# Reshaping a minibinder against a YbaB/EbfC family protein

The binder covers a largely helical surface on a YbaB/EbfC DNA-binding family protein from Micromonosporaceae. All structures and effects described here come from computational prediction and may not reflect real binding.

Target sequence: MSDSPEDLLRSFELQAREQAERAQLLSARLERHSATVESGDGAVRVTVDSTGGLAALRFGAAAQRLGYERLAELVLQTSQQAQARLAASMGEVVSDLYGDDSDTARFISQTYTERFPTVEPDEGGERR

Starting binder, a 63-residue minibinder: GISAEEFVKLLRDNDYEVEPLPSPSGDKLFRVWNPDLGEIYIVITKDGNVIIIPKLIAFLLQQ

The two are predicted to dock like this:
């Protein structure tokens, strides 16, 4: 076992070359990765892309019976739920590509979970 | 492990370009480049572990 600077650099370079193929596979998989959530009443359906950005927003018939403030709250709640689903599903994507016992996979999954936390459905509906 | 400062110096001494990137979470995040490997994003943990991450993850960390 060696801790020399040359060994550390070589290890980094070998790791980087090995991960180039995984990075291409992950990039391609992320282009297809999204999450869609529909509110319980069907009024709002949100799709987010792999960055958590809004990719689609649709209103159902139930949306017509909501005032603008309630509809806006529902869009935000539904969007947060979609982002949380995106984060939860990312664990499978990274596990498939990096394996369950990968520091990289764990870091990526944690990044998504921290960026897109689970939010209780009632938080936006409670008056404070 | 190796400190982030020592590893960055090692990379720069070996013809890598290393750019520190902002991270609100406090992770030590860098963009690393050279002509052989191209553009690579790394995180250096408190324990001195070097983790290579995809570009998208690096951008999420910066926000």
């Amino acid at each position: 076992m060696s801790d020399s600077p040359e060994d550390l650099l070589r290890s980094f370079e070998l790791q980087a070359r090995e991960q180039a193929e995984r990075a291409q596979l992950l990039s391609a998989r992320l282009e297809r990765h999204s999450a869609t959530v529909e509110s319980g009443d069907g009024a709002v359906r949100v799709t987010v892309d792999s960055t958590g950005g809004l990719a689609a927003l649709r209103f159902g018939a139930a949306a017509q019976r909501l005032g603008y403030e309630r509809l806006a709250e529902l869009v935000l709640q539904t969007s947060q739920q979609a982002q949380a689903r995106l984060a939860a599903s990312m664990g499978e994507v990274v596990s498939d590509l990096y394996g369950d016992d990968s520091d990289t996979a764990r870091f990526i999954s944690q990044t998504y979970t921290e960026r897109f936390p689970t939010v209780e459905p009632d938080e936006g509906g409670e008056r404070r | 492990g190796i400190s982030a400062e020592e590893f960055v110096k090692l990379l720069r001494d070996n013809d890598y370009e290393v750019e520190p990137l902002p991270s609100p979470s406090g992770d030590k995040l860098f963009r690393v480049w050279n002509p052989d490997l191209g553009e690579i994003y790394i995180v250096i943990t408190k324990d001195g572990n070097v983790i290579i991450i995809p570009k998208l993850i690096a951008f999420l960390l910066q926000q």

On the target, the site follows a helical stretch from Pro5 to Glu31, takes in a loop at Thr51, and includes another helical stretch around Phe107. Each variant is made from the best design so far and compared with it. Swapped residues always belong to the binder, and the residues they touch belong to the target.

## Helix 2 and the strand leading into it

The first variant pairs Leu56→Phe with Leu61→Tyr. Leu56 rests on the target's Leu30 and Thr51, and Leu61 on Phe107 and Thr111. Predicted engagement of the target persists essentially unchanged. Both rings keep the partners the leucines had, so the extra bulk appears to add little. The starting design stays.

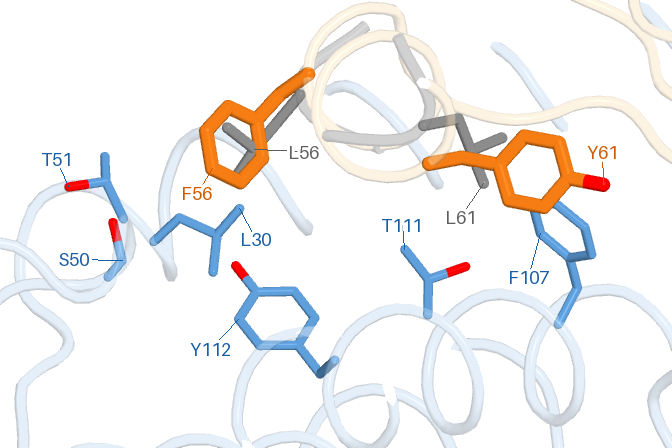
Leu56→Phe and Leu61→Tyr near the target's Leu30, Thr51, Phe107 and Thr111, with old side chains gray, new ones orange and target residues blue. Each close-up shows one of several predicted models, with close polar atoms joined by dashes; the text goes by what most predictions agree on, which may be fewer bonds.

Next come Ile2→Val and Ile51→Ala. Ile2 touches the target's Leu8, while Ile51, in strand 4, lies against Thr104 and Phe107. Benchmarked against the starting design, this variant ranks lower for predicted binding and is dropped. Val2 has no steady contact, and Ala51 only grazes Thr104. Lost hydrophobic packing is the likely cost, though either swap could be responsible.

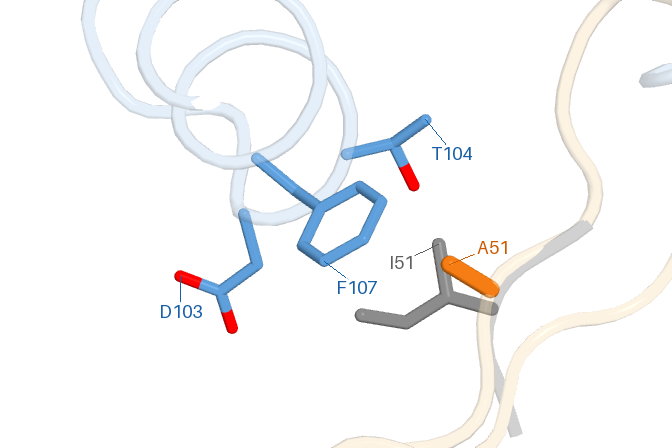
Ile51→Ala beside the target's Asp103, Thr104 and Phe107.

Leu56→Gln puts a polar side chain where leucine meets the target's Leu30 and Thr51. The swap is predicted to render the binder more potent, and it is carried forward. Gln56 still lies against Leu30 but also hydrogen-bonds to both the side chain and backbone of Ser27. Glutamine probably suits this spot because its carbon stem can pack while its amide satisfies polar groups that neither leucine nor phenylalanine can.

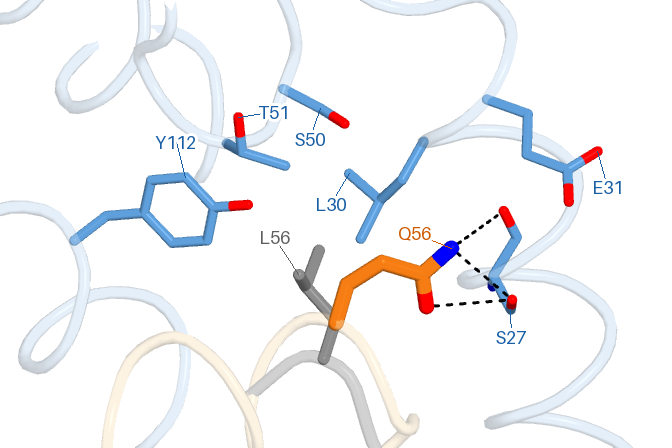
Leu56→Gln among the target's Ser27, Leu30, Glu31 and Thr51.

Gln56→Gly and Leu60→Ala are then made together. Gln56 holds the target's Ser27 and Leu30, and Leu60 sits against Tyr112 and Phe116. The modelled complex is likely far looser than with the best design so far, and neither swap is kept. Gly56 hardly reaches Leu30, and Ala60 has only a backbone hydrogen bond to Arg115. Losing both side chains presumably loosens helix 2, which glycine may also destabilize, but their shares cannot be separated.

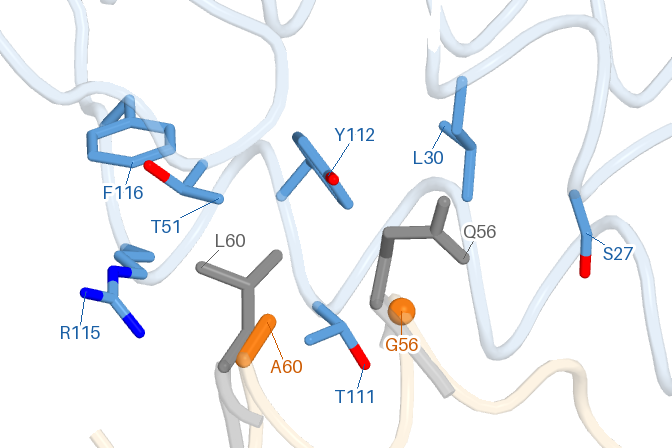
Gln56→Gly and Leu60→Ala with the target's Ser27, Leu30, Tyr112, Arg115 and Phe116.

Ile57→Val removes a methyl group from a residue touching the target's Ile108 and Tyr112. Introduced into the best design so far, the swap boosts predicted binding and is adopted. Val57 keeps Ile108 and trades Tyr112 for Thr111, while the binder's Gln56 and Leu60 now reach the target's Thr51. The helix may settle a little differently in this design, though such small shifts do not firmly explain the gain.

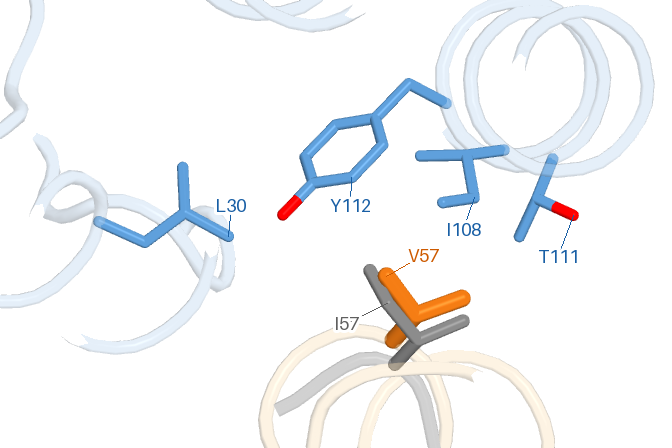
Ile57→Val next to the target's Ile108, Thr111 and Tyr112.

Leu60→Phe enlarges a side chain nestled among the target's Thr51, Tyr112 and Phe116. As a result, a great deal of predicted affinity is lost, and leucine stays. Phe60 keeps those partners and adds Thr111 and Arg115, including a backbone hydrogen bond to the latter. Elsewhere, however, the binder's Asp27 and Thr45 leave the target's Phe107, and its Pro54 leaves the target's Ser27. The ring may wedge the binder out of position, so a residue can touch more while the whole fits less well.

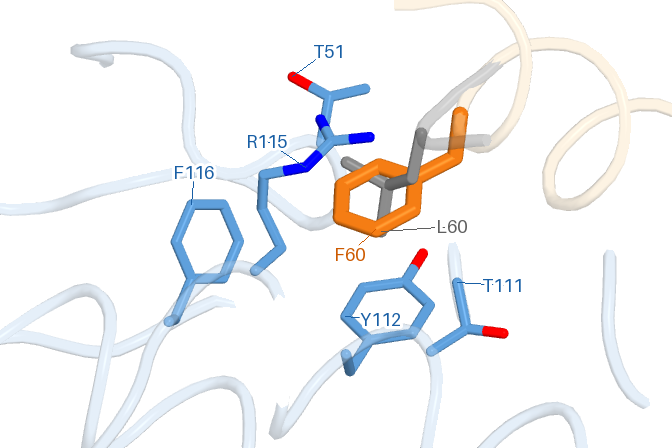
Leu60→Phe among the target's Thr51, Thr111, Tyr112, Arg115 and Phe116.

The next variant combines Ile51→Leu with Lys55→Trp. Ile51 now touches the target's Phe107, and Lys55 forms a salt bridge with Glu31. Predicted engagement intensifies, and both swaps are carried forward. Leu51 spreads across Asp103, Thr104 and Phe107. Trp55 gives up the salt bridge but hydrogen-bonds to the target's Ser27 and lies against its Thr51. Broader packing plausibly outweighs the lost charge pair, although neither swap can be credited alone.

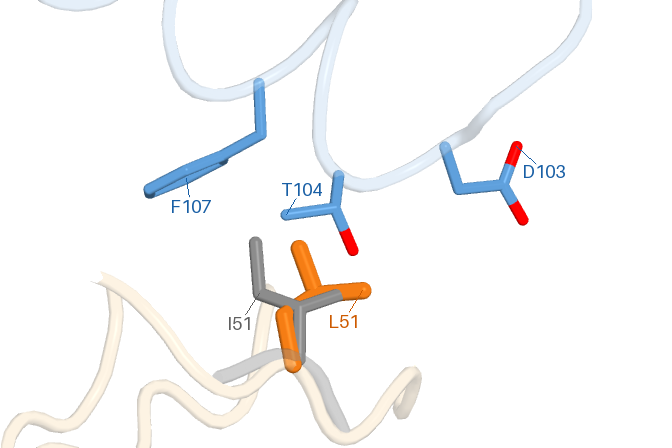
Ile51→Leu against the target's Asp103, Thr104 and Phe107.

## The face of the binder's sheet

Ile52→Trp is tried with Leu61→Tyr. Ile52, in strand 4, touches the target's Phe12, Ala16 and Gln19, while Leu61 meets Phe107 and Thr111. Against the best design so far, the variant ranks lower for predicted binding and is set aside. Trp52 finds no new partners, Tyr61 loses Thr111, and the binder's Asp27 and Thr45 slip off the target's Phe107. Either ring, or both, may be too bulky.

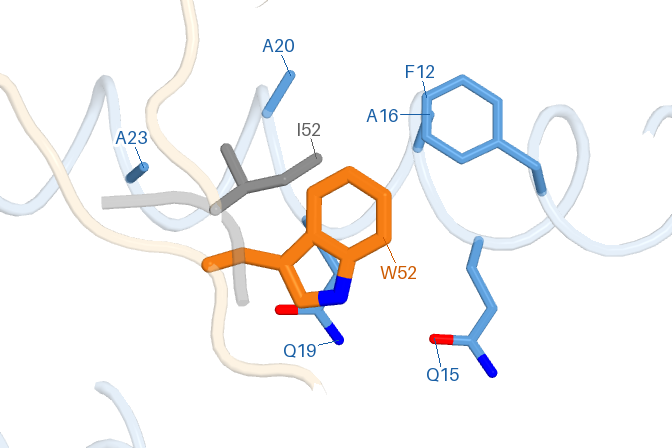
Ile52→Trp facing the target's Phe12, Ala16 and Gln19.

Ile42→Glu introduces a charge where strand 3 packs against the target's Phe12. The swap is expected to render the binder far less potent and is discarded. Glu42 makes no steady contact, and the binder's Asp36 loses its salt bridge to the target's Arg17 as other contacts rearrange. Burying a carboxylate without a partner is costly because it must shed water, which probably disrupts the fit around Phe12.

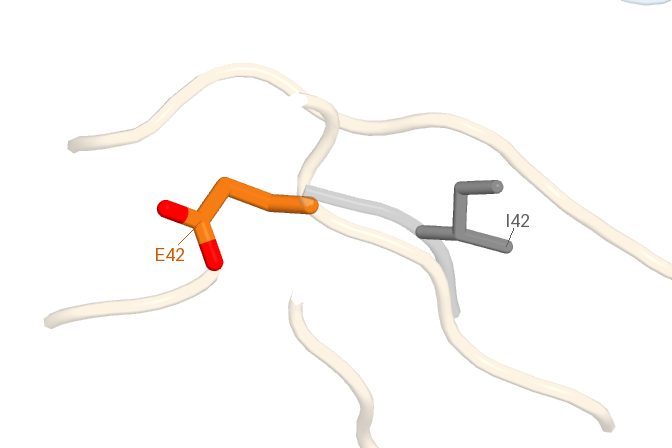
Ile42→Glu with the old binder laid onto the new pose, and no target residue close enough to be drawn.

Val43→Met lengthens the neighbouring residue, which touches the target's Phe107. The predicted complex is likely looser, so valine remains. Met43 still meets Phe107, but the binder's Asp27 and Thr45 no longer do, and its Leu51 loses the target's Asp103. The longer chain may crowd its neighbours, and it lacks the branching near the backbone that makes valine a good strand residue.

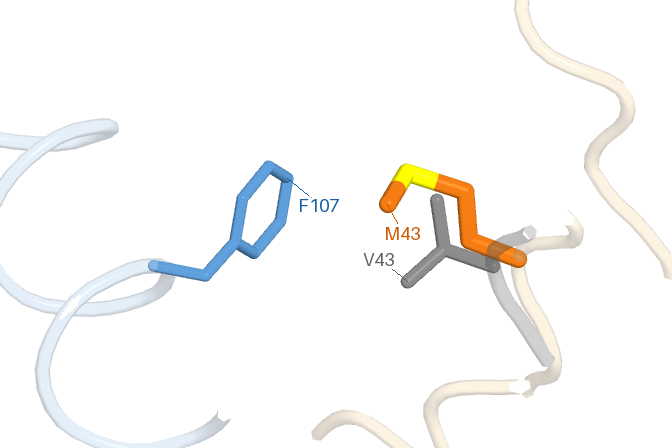
Val43→Met beside the target's Phe107.

## Helix 1 and the target's N-terminal end

Leu10→Asp places a charge where the binder touches the target's Pro5 and Leu9. In the best design so far, the swap makes no appreciable difference to predicted binding and is not kept. Asp10 only brushes those residues, and the binder's Asn14 loses the target's Leu9. This patch seems to contribute little, perhaps because it lies at the rim, where a charge can stay in water.

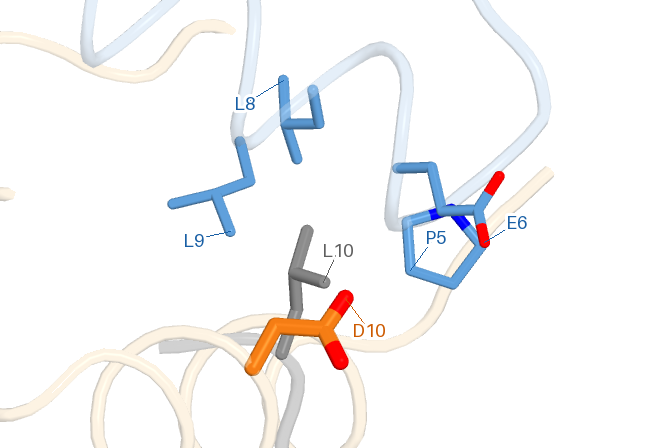
Leu10→Asp near the target's Pro5, Glu6, Leu8 and Leu9.

Phe7→Leu and Leu10→Met follow as a pair. Phe7 leans on the target's Phe12, and Leu10 on Pro5 and Leu9. Predicted affinity is neither gained nor lost to any real extent, so the design stays as it is. Leu7 still meets Phe12, while Met10 touches Leu9 and Phe12. The patch remains hydrophobic, suggesting that an aromatic ring is not essential at position 7.

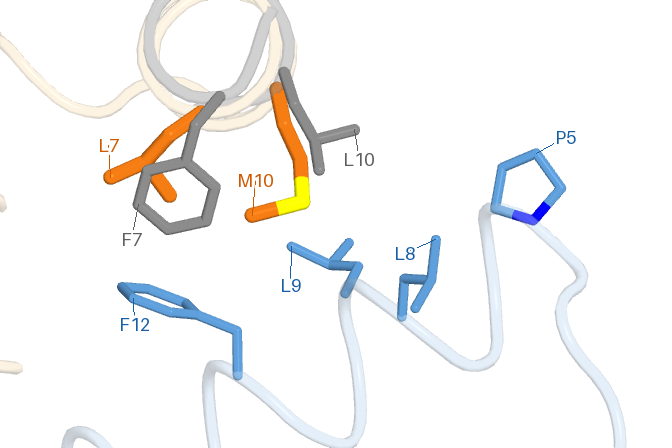
Phe7→Leu and Leu10→Met with the target's Pro5, Leu8, Leu9 and Phe12.

## Hydrophobic contacts across both helices and the sheet

Leu61→Ile moves the branch point of a side chain touching the target's Phe107 and Thr111. Predicted engagement remains about the same, and leucine is retained. Ile61 keeps Phe107 but lets go of Thr111, which suggests that the threonine contact is dispensable here.

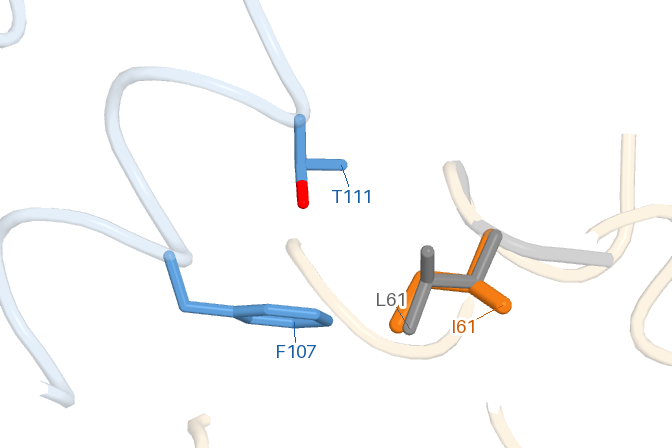
Leu61→Ile beside the target's Phe107 and Thr111.

Leu61→Phe offers an aromatic ring to the same target pair, Phe107 and Thr111. Measured against the best design so far in the model, this variant ranks lower for predicted binding and is dropped. Phe61 keeps both partners, but the binder's Thr45 leaves the target's Phe107 and the Asp36 salt bridge to the target's Arg17 disappears. The ring may nudge the binder aside. Tyrosine was tolerated here alongside Phe56 in the starting design, so any penalty for bulk seems to depend on context.

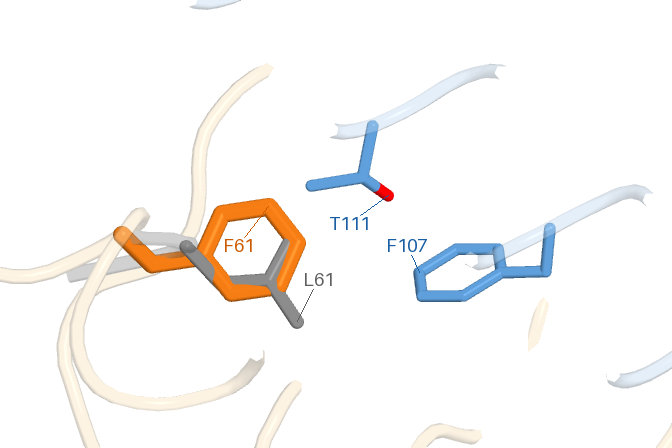
Leu61→Phe against the target's Phe107 and Thr111.

Leu10→Met is now tried alone, replacing the leucine that touches the target's Pro5 and Leu9. It is predicted to leave the binder about as potent as before and is not adopted. Met10 keeps both contacts and adds Leu8. As with aspartate, changing the packing at this position appears to matter little.

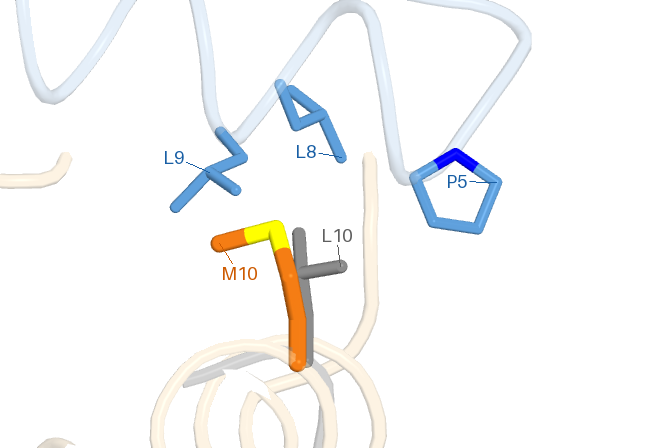
Leu10→Met near the target's Pro5, Leu8 and Leu9.

Val57→Ile restores the original residue where valine touches the target's Ile108 and Thr111. The modelled complex is likely no tighter or looser, and valine stays. Ile57 returns to Ile108 and Tyr112. Valine's earlier advantage does not recur, perhaps because positions 51 and 55 have since changed, though the contacts do not settle this.

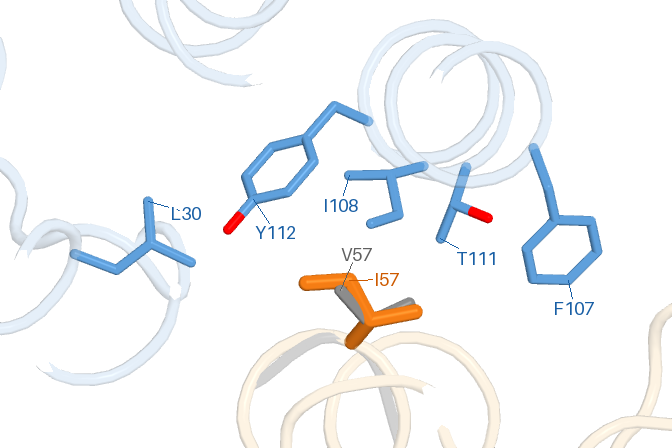
Val57→Ile among the target's Ile108, Thr111 and Tyr112.

Val50→Met lengthens a strand 4 residue that rests on the target's Phe12. The swap leaves predicted binding essentially unaltered and is not carried forward. Met50 still touches Phe12, although the binder's Asp36 loses its salt bridge to the target's Arg17. Either hydrophobic side chain seems adequate, and that salt bridge may not be decisive.

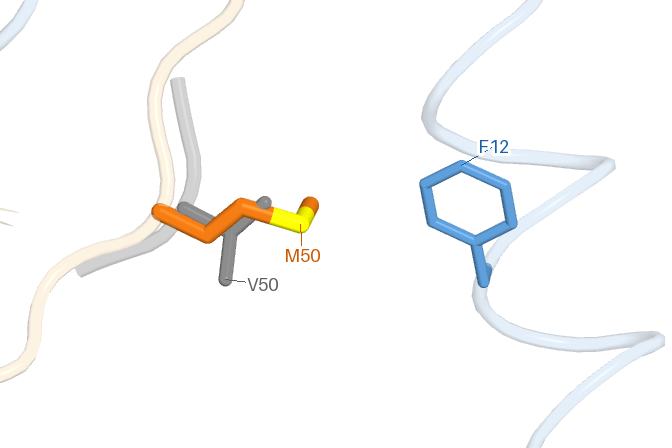
Val50→Met beside the target's Phe12.

## The assembled interface

The best design overall carries Ile51→Leu, Lys55→Trp, Leu56→Gln and Ile57→Val. It is predicted to bind far better than the starting design, and its interface is modelled with confidence.

Final binder: GISAEEFVKLLRDNDYEVEPLPSPSGDKLFRVWNPDLGEIYIVITKDGNVLIIPWQVAFLLQQ

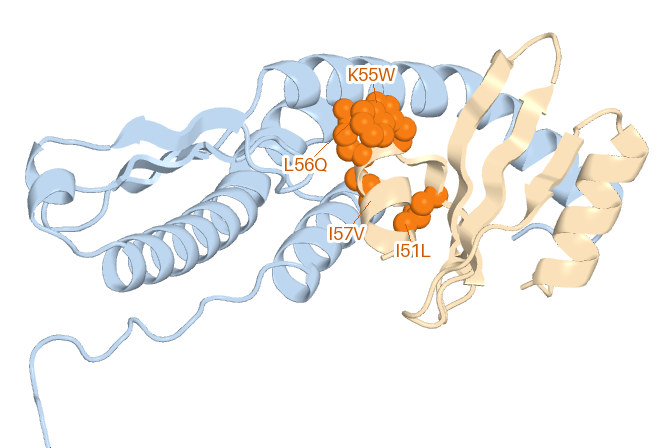
The final complex, with the target pale blue, the binder pale orange, and side chains that differ from the start shown as orange spheres.

The predictions favor hydrophobic cover over the target's Phe12 and Phe107. The binder's Phe7, Leu11, Ile42, Val50 and Ile52 gather around Phe12, and a negative charge at position 42 is best avoided. Against Phe107, the preferred side chains are aliphatic and modest in size: valine at 43, leucine at 51, and leucine or isoleucine at 61.

Along the binder's helix 2, the predictions favor side chains that both pack and hydrogen-bond near the target's Ser27, namely Gln56 and Trp55, the latter tested only together with Leu51. Position 57 takes valine or isoleucine against the target's Ile108, and position 60 suits leucine between the target's Thr51, Tyr112 and Phe116. Position 10 is permissive.

Added bulk is disfavored in the forms of methionine at 43, phenylalanine at 61 and especially phenylalanine at 60. So are the paired truncations at 56 and 60, and at 2 and 51. In these models, the target wants side chains that fill their own space without displacing their neighbours.